The target is a rubredoxin-like domain-containing protein from Pseudoflavonifractor: MNRKAFNRINYGLFLVGSVLEGKYQGCVVNSLHQITSSNPAKFSLSLNKSNETYKAVEAAGSFAATVLERGTPKELVDLFGYKSGRVVDKYEGFQVETDGAGNPYVKDHALARISCKIVDKLDLGSYVLFVCEATEAEVLGEGPAMTLDDYRGEGGATPAAATVVRIVEEVAWRCTICGYIAERETLPDDYRCPICRAPKDKFEKM

The starting binder is a 72-residue miniprotein: FIEEIYERLKKGDINAGYEFMEKLRELKQQGDEEAMSKLIREFFEFLQKHDPKLYEEFQEFFNQNIFFFLMN

Predicted structure:
Amino acid sequence: MNRKAFNRINYGLFLVGSVLEGKYQGCVVNSLHQITSSNPAKFSLSLNKSNETYKAVEAAGSFAATVLERGTPKELVDLFGYKSGRVVDKYEGFQVETDGAGNPYVKDHALARISCKIVDKLDLGSYVLFVCEATEAEVLGEGPAMTLDDYRGEGGATPAAATVVRIVEEVAWRCTICGYIAERETLPDDYRCPICRAPKDKFEKM
Amino acid sequence: FIEEIYERLKKGDINAGYEFMEKLRELKQQGDEEAMSKLIREFFEFLQKHDPKLYEEFQEFFNQNIFFFLMN
């Protein structure tokens, strides 16, 4: 089996938020999909059981999701993807609102918000696949949605104009330890690699 | 652990890379993000010193797969 075939799949990127013991928990996902078109519209969401957001969604029976816009800062995705809500308050510094069930969502860089209640689930071992019904939905912005290819900076089968815009970032820094690429003009003196936590002096301008 | 993963990667054992990623998920799951980051740094520093070609190959693999193992 050549598992590199799995890397040819492209996905939308979303933030998912819920509440666990009175605290907001949220993460970035590539696993939110609309699966039926009839009313009520059904969605699937899969989450790793070890994720704090999984624990929140499981306990609350509901979540708020946002569709991220193309051009969402990589730092926002890294924050919700690589940091634990146990360690940092991911929602600090954003425009955060709550849906009718009390679930948080970030309005910054959001094209839409879709709130869901859980109606079924399938235990897949390390992951749970949730079947959900949309309970609230609103449009928050315009423009193309962010995909995993946009996040990675890959231009494969993506239309050339969109790919060229994404690729032509003028300033980037590469972590000389793990290879993470920070797409910013400058690094603050106390900067740490979001992946391996290497200090600023381990970065080289590309 | 590091040396075991390295020797298997040298022999072309693709499962060694995925086992390394699973170890990172386990450390993140335990809330030990400092240990996770330290393991990442130590492994890449080991590769840079002992096998620069494998370092570059594994860095590509790591960056392609880290999303699936640590997000969701």

The target's site includes a hydrophobic patch (Leu13, Val28, Tyr82, Leu148, Tyr151), polar Asn30 and Asn48, cysteine-bearing loops around Ile177 and Ile195, and a helix carrying Arg3 and Asn7. All structures and effects on binding here are computed, not measured. Each mutant is made from the parent sequence, the best design so far, and compared with it.

## Mutant 1: L70Y

Does L70Y push predicted affinity up or down?

Result: Up, and the swap is kept. Like the leucine, binder Tyr70 rests against target Tyr82, where an aromatic ring plausibly fits better. Binder Ile66 and Phe67 also gain contact with target Ile195 and Val77, though some hydrogen bonds to the cysteine loops disappear.

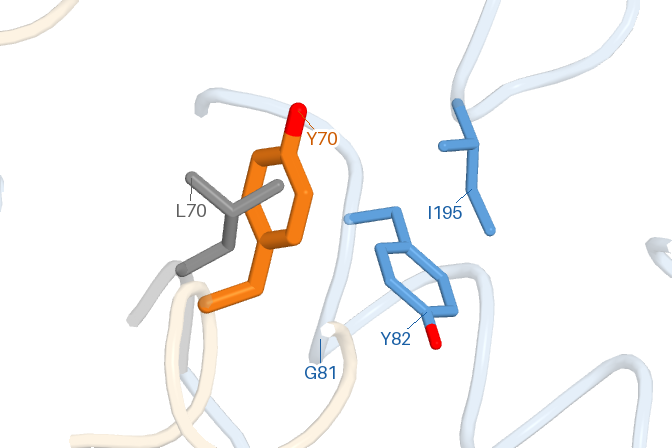
L70Y near target Gly81, Tyr82 and Ile195, with the old side chain gray, the new one orange and target residues blue. Only one of the repeated predictions is pictured each time, with dashes for its possible hydrogen bonds; the text follows the consensus of the predictions, so the two can differ.

## Mutant 2: Y55F/M71F

Which way does Y55F/M71F shift computed affinity?

Result: Upward, and both swaps stay. Binder Phe71 keeps methionine's contacts with target Leu13 and Val28, and trades Val29 and Asn30 for Val77, Gly81, Tyr82 and Tyr151. Without its hydroxyl, binder Phe55 cannot hydrogen-bond to the backbone of target Thr176 and Ile177. Better filling of the hydrophobic patch may outweigh that loss, but neither swap is tested alone.

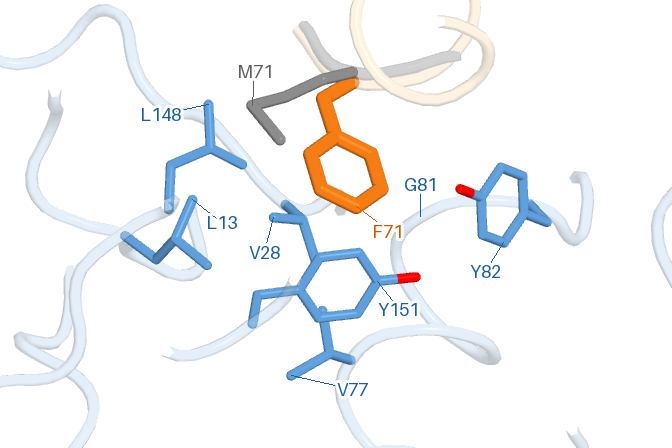
M71F among target Leu13, Val28, Val77, Gly81, Tyr82, Leu148 and Tyr151.

## Mutant 3: E22D/Q29N

With E22D/Q29N, is the modelled complex more or less stable?

Result: More stable, so the pair is carried forward. Both side chains shorten, yet engage more. Binder Asp22 forms a salt bridge with target Arg3, where glutamate had no lasting contact. Binder Asn29 hydrogen-bonds to target Asn48 and meets Ser126, both only grazed by glutamine. Either swap could be responsible.

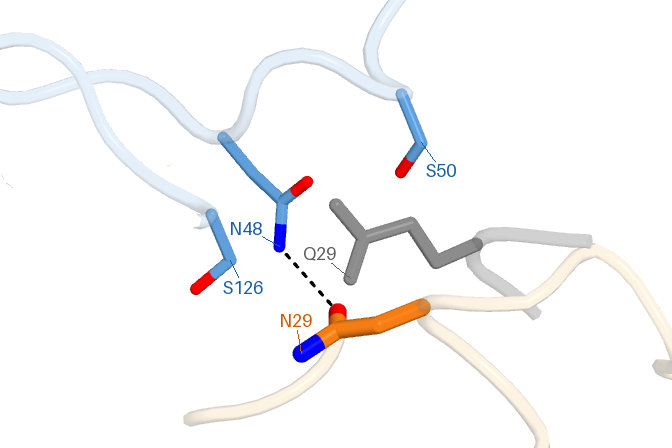
Q29N beside target Asn48, Ser50 and Ser126.

## Mutant 4: Y18K/N63F

Would you expect Y18K/N63F to raise or lower affinity?

Result: Predicted affinity falls sharply, and the parent stands. Binder Tyr18 lay against target Arg3 and hydrogen-bonded to Lys4's backbone. Lysine hardly reaches Arg3, whose positive charge may repel it, and binder Asp22 loses its salt bridge. Binder Phe63 covers target Cys178 to Tyr180 but gives up asparagine's hydrogen bond to the Cys178 backbone.

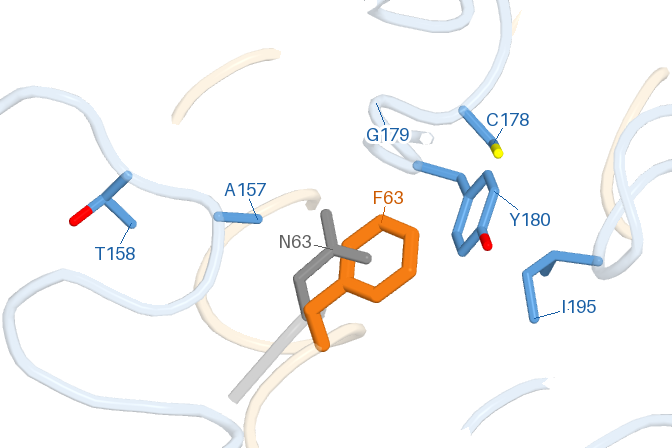
N63F near target Cys178, Gly179 and Tyr180.

## Mutant 5: Q64L

In which direction does Q64L move predicted affinity?

Result: Downward, so it is dropped. Binder Gln64 only brushed target Arg152, whereas Leu64 hydrogen-bonds to it through its own backbone. Binder Phe68, however, loses contact with target Leu148. That may be the cost, though the contacts give no clear explanation.

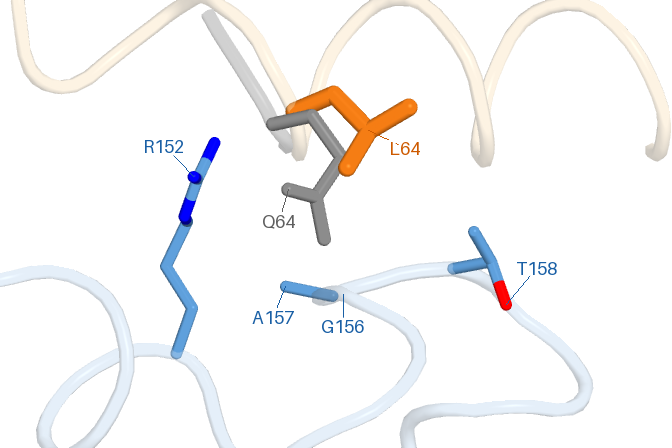
Q64L near target Arg152, Gly156, Ala157 and Thr158.

## Mutant 6: I66K

Does I66K stabilize or destabilize the modelled complex?

Result: It destabilizes it and is discarded. Binder Lys66 keeps isoleucine's contact with target Ile195 and adds Tyr82, but a charge probably suits these hydrophobic neighbors poorly. Binder Arg41 also stops nestling against target Ile177 and Cys196, and binder Phe62 leaves Cys178.

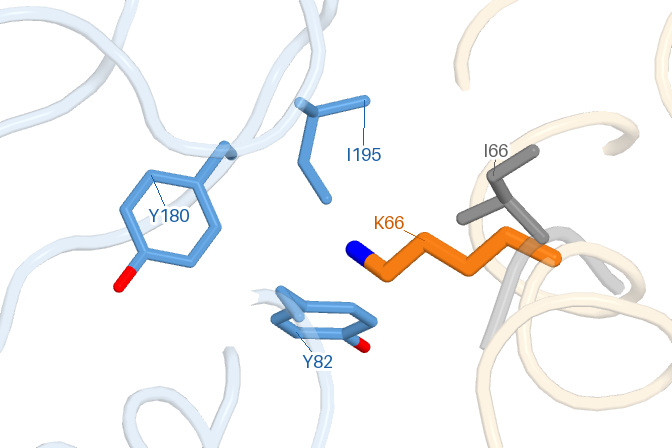
I66K near target Tyr82, Tyr180 and Ile195.

## Mutant 7: Q64L/I66K

Together, do Q64L/I66K push computed affinity up or down?

Result: Neither, it seems, and the parent stays. Binder Leu64 now lies against target Asn7 and Arg152, while Lys66 sits as in mutant 6. Binder Ser37 gains a hydrogen bond to the backbone of target Ile195. These gains may compensate, but why two unfavorable swaps break even together is unclear.

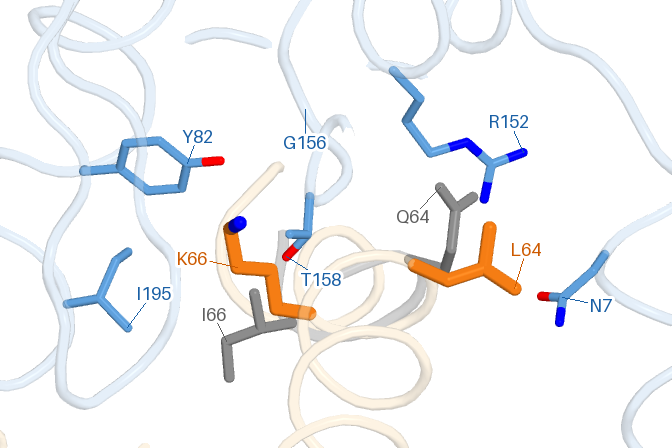
Q64L/I66K near target Asn7, Tyr82, Arg152 and Ile195.

## Mutant 8: S37Y/N72T

Which way is S37Y/N72T predicted to shift affinity?

Result: It is likely unchanged, and neither swap is kept. Binder Asn72 hydrogen-bonded to target Val28, Asn30, Ser31, Asn48 and Asn51. Threonine retains only Asn30 from that network and touches Tyr127. Binder Tyr37 adds target Ile195 to serine's contacts with Cys196 and Arg197. Either the ring offsets the loss, or the network matters less than it appears to.

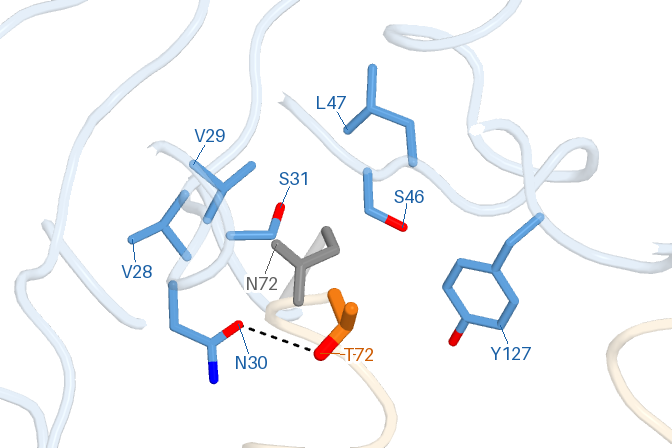
N72T near target Val28, Asn30, Ser31 and Tyr127.

## Mutant 9: Q48I/N63Y

Would Q48I/N63Y make the modelled complex more or less stable?

Result: About equally stable, so the parent remains. Binder Ile48 meets target Ile177, where glutamine just skimmed Thr176. Binder Tyr63, unlike phenylalanine, preserves the hydrogen bond to target Cys178's backbone, and adds one to Tyr180's. Weakened contacts from binder Arg41 and Gln59 to the cysteine loops may cancel these gains.

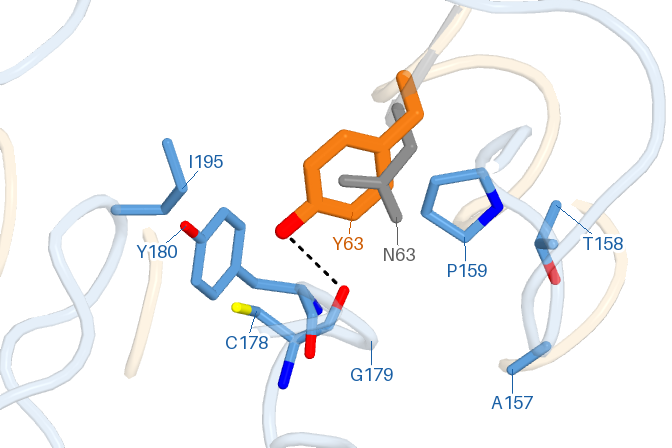
N63Y near target Pro159, Cys178, Gly179 and Tyr180.

## Mutant 10: E34L/F62Y

Does E34L/F62Y raise or lower expected affinity?

Result: It lowers it greatly and is rejected. Position 34 of the binder is peripheral with either side chain. Binder Phe62 sat against target Cys178 and Ile195, but the binder now shifts and Tyr62 meets Ala161 instead. Binder Ser37 and Ile40 lose target Cys196. The added hydroxyl may not fit the original nonpolar spot.

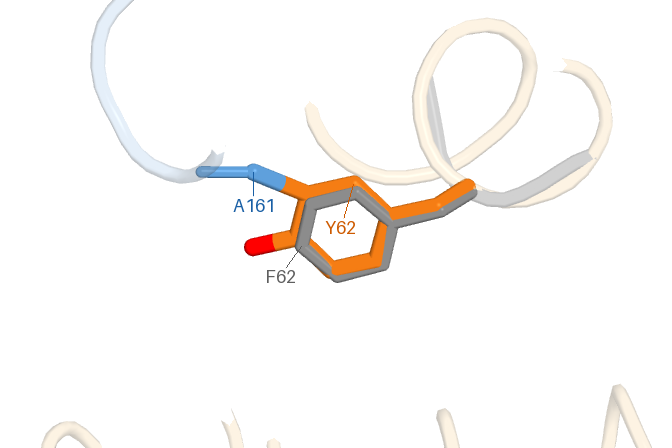
F62Y near target Ala161, with the old binder laid onto the new pose.

## Mutant 11: F62M/F71Q

Where does F62M/F71Q take predicted affinity?

Result: Far downward, and the parent stands. The binder again moves. Its Met62 holds no stable contact, and polar Gln71 gives up phenylalanine's seat among target Leu13, Val28, Val77, Leu148 and Tyr151. Both rings look like anchors, though their contributions cannot be separated here.

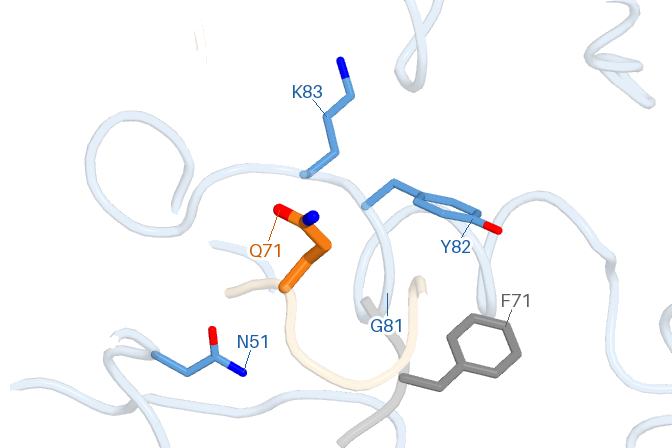
F71Q near target Asn51, Gly81 and Tyr82, with the old binder laid onto the new pose.

## Mutant 12: N65Q/F67P

Is the computed complex more or less stable with N65Q/F67P?

Result: More stable, and this becomes the parent sequence. Binder Gln65 keeps asparagine's hydrogen bond to target Asn7. Binder Pro67 retains target Leu148 and exchanges Arg152 for Tyr151. Proline restricts the backbone and may help position its neighbors: binder Ile66 gains target Tyr82, and binder Gln64 and Phe68 engage Arg152. The credit belongs to the pair.

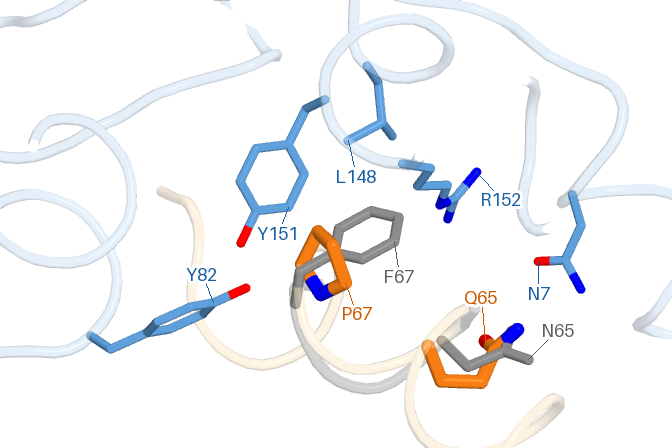
N65Q/F67P near target Asn7, Leu148, Tyr151 and Arg152.

## Mutant 13: R25Q/I66K

Does R25Q/I66K send predicted affinity up or down?

Result: Down, so both swaps are dropped. Binder residue 25 only grazes target Asn48 and Tyr127, before and after. Binder Lys66 keeps target Ile195 but loses isoleucine's contact with Tyr82. Binder Arg41 and Phe62 loosen as in mutant 6, which points toward the lysine.

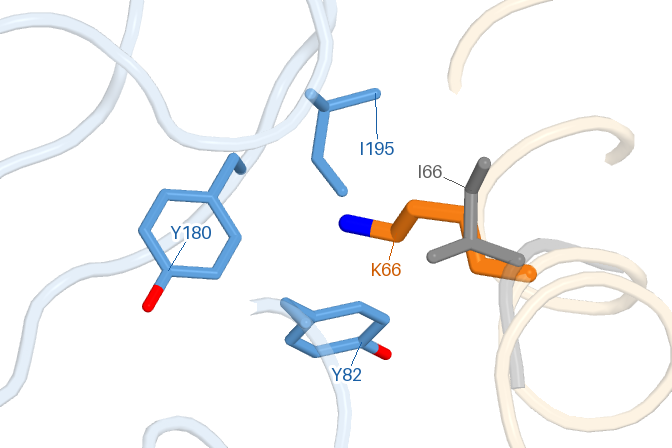
I66K near target Tyr82, Tyr180 and Ile195.

## Mutant 14: F44M/I66K

How does F44M/I66K shift computed affinity?

Result: Steeply downward, and the parent stays. Binder Lys66 again loses target Tyr82, and binder Asn63 loses its hydrogen bond to target Cys178. Binder Met44 touches target Ile177 and Cys178 just as phenylalanine did. A flexible chain may cover them less well, but the contacts don't explain so large a drop.

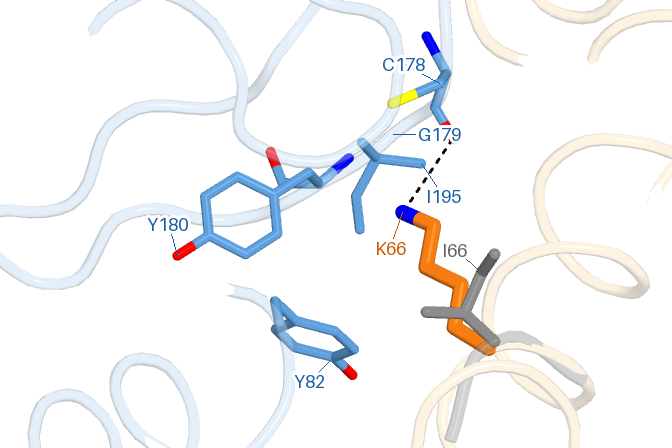
I66K near target Tyr82, Cys178, Tyr180 and Ile195.

## Mutant 15: D22Y/P67R

Would D22Y/P67R leave the modelled complex more or less stable?

Result: Much less stable, and it is rejected. No reliable binding arrangement emerges, so the new contacts are unknown. Tyrosine cannot replace binder Asp22's salt bridge to target Arg3, and arginine puts a long, charged chain where binder Pro67 met target Leu148 and Tyr151. Either could hurt.

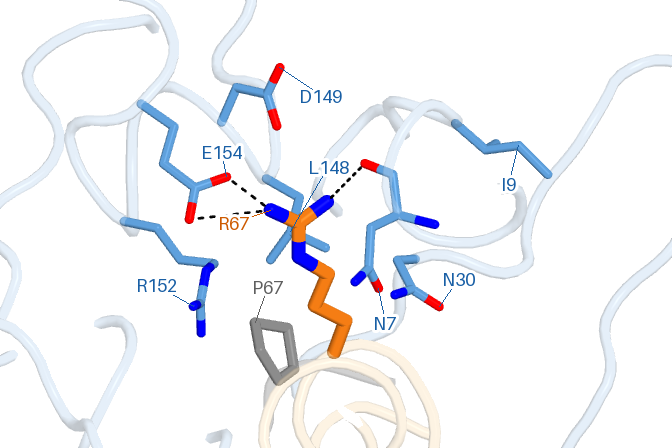
P67R near target Leu148, Asp149 and Arg152.

## The final design

The best design is mutant 12, carrying E22D/Q29N/Y55F/N65Q/F67P/L70Y/M71F: FIEEIYERLKKGDINAGYEFMDKLRELKNQGDEEAMSKLIREFFEFLQKHDPKLFEEFQEFFNQQIPFFYFN

It is predicted to bind far better than the starting binder, with a confidently modelled interface.

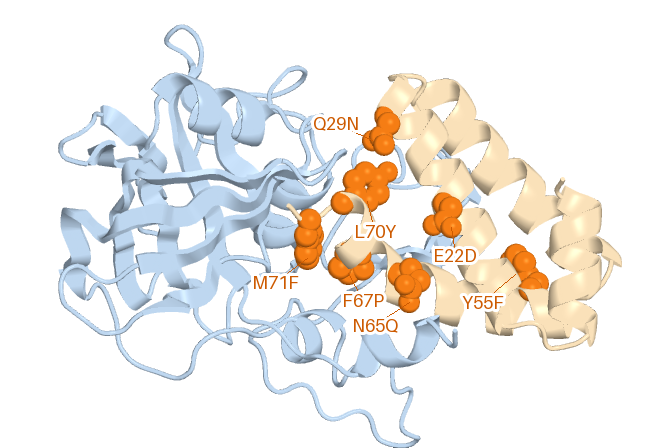
The final complex, with the target pale blue, the binder pale orange and side chains that differ from the start as orange spheres.

## What this target wants

The predictions favor hydrophobic coverage of two areas, although most evidence comes from paired swaps. Against the target's patch around Tyr82 and Leu148, they favor aromatic rings at binder positions 70 and 71, isoleucine at 66 and compact proline at 67, alongside Gln65. Against the target's cysteine loops, they favor keeping binder Phe44 and Phe62, with a hydrogen-bond donor at 63.

Near target Arg3, the preferred binder residues are Tyr18 and a short acid at 22. Binder Asn72 supplies a rich hydrogen-bond network, though its necessity is unproven.

The predictions argue against positive charge at binder positions 18, 66 and 67, polar groups at 62 and 71, and leucine alone at 64. Extra contacts are no guarantee of progress, since several mutants gain them with no predicted benefit.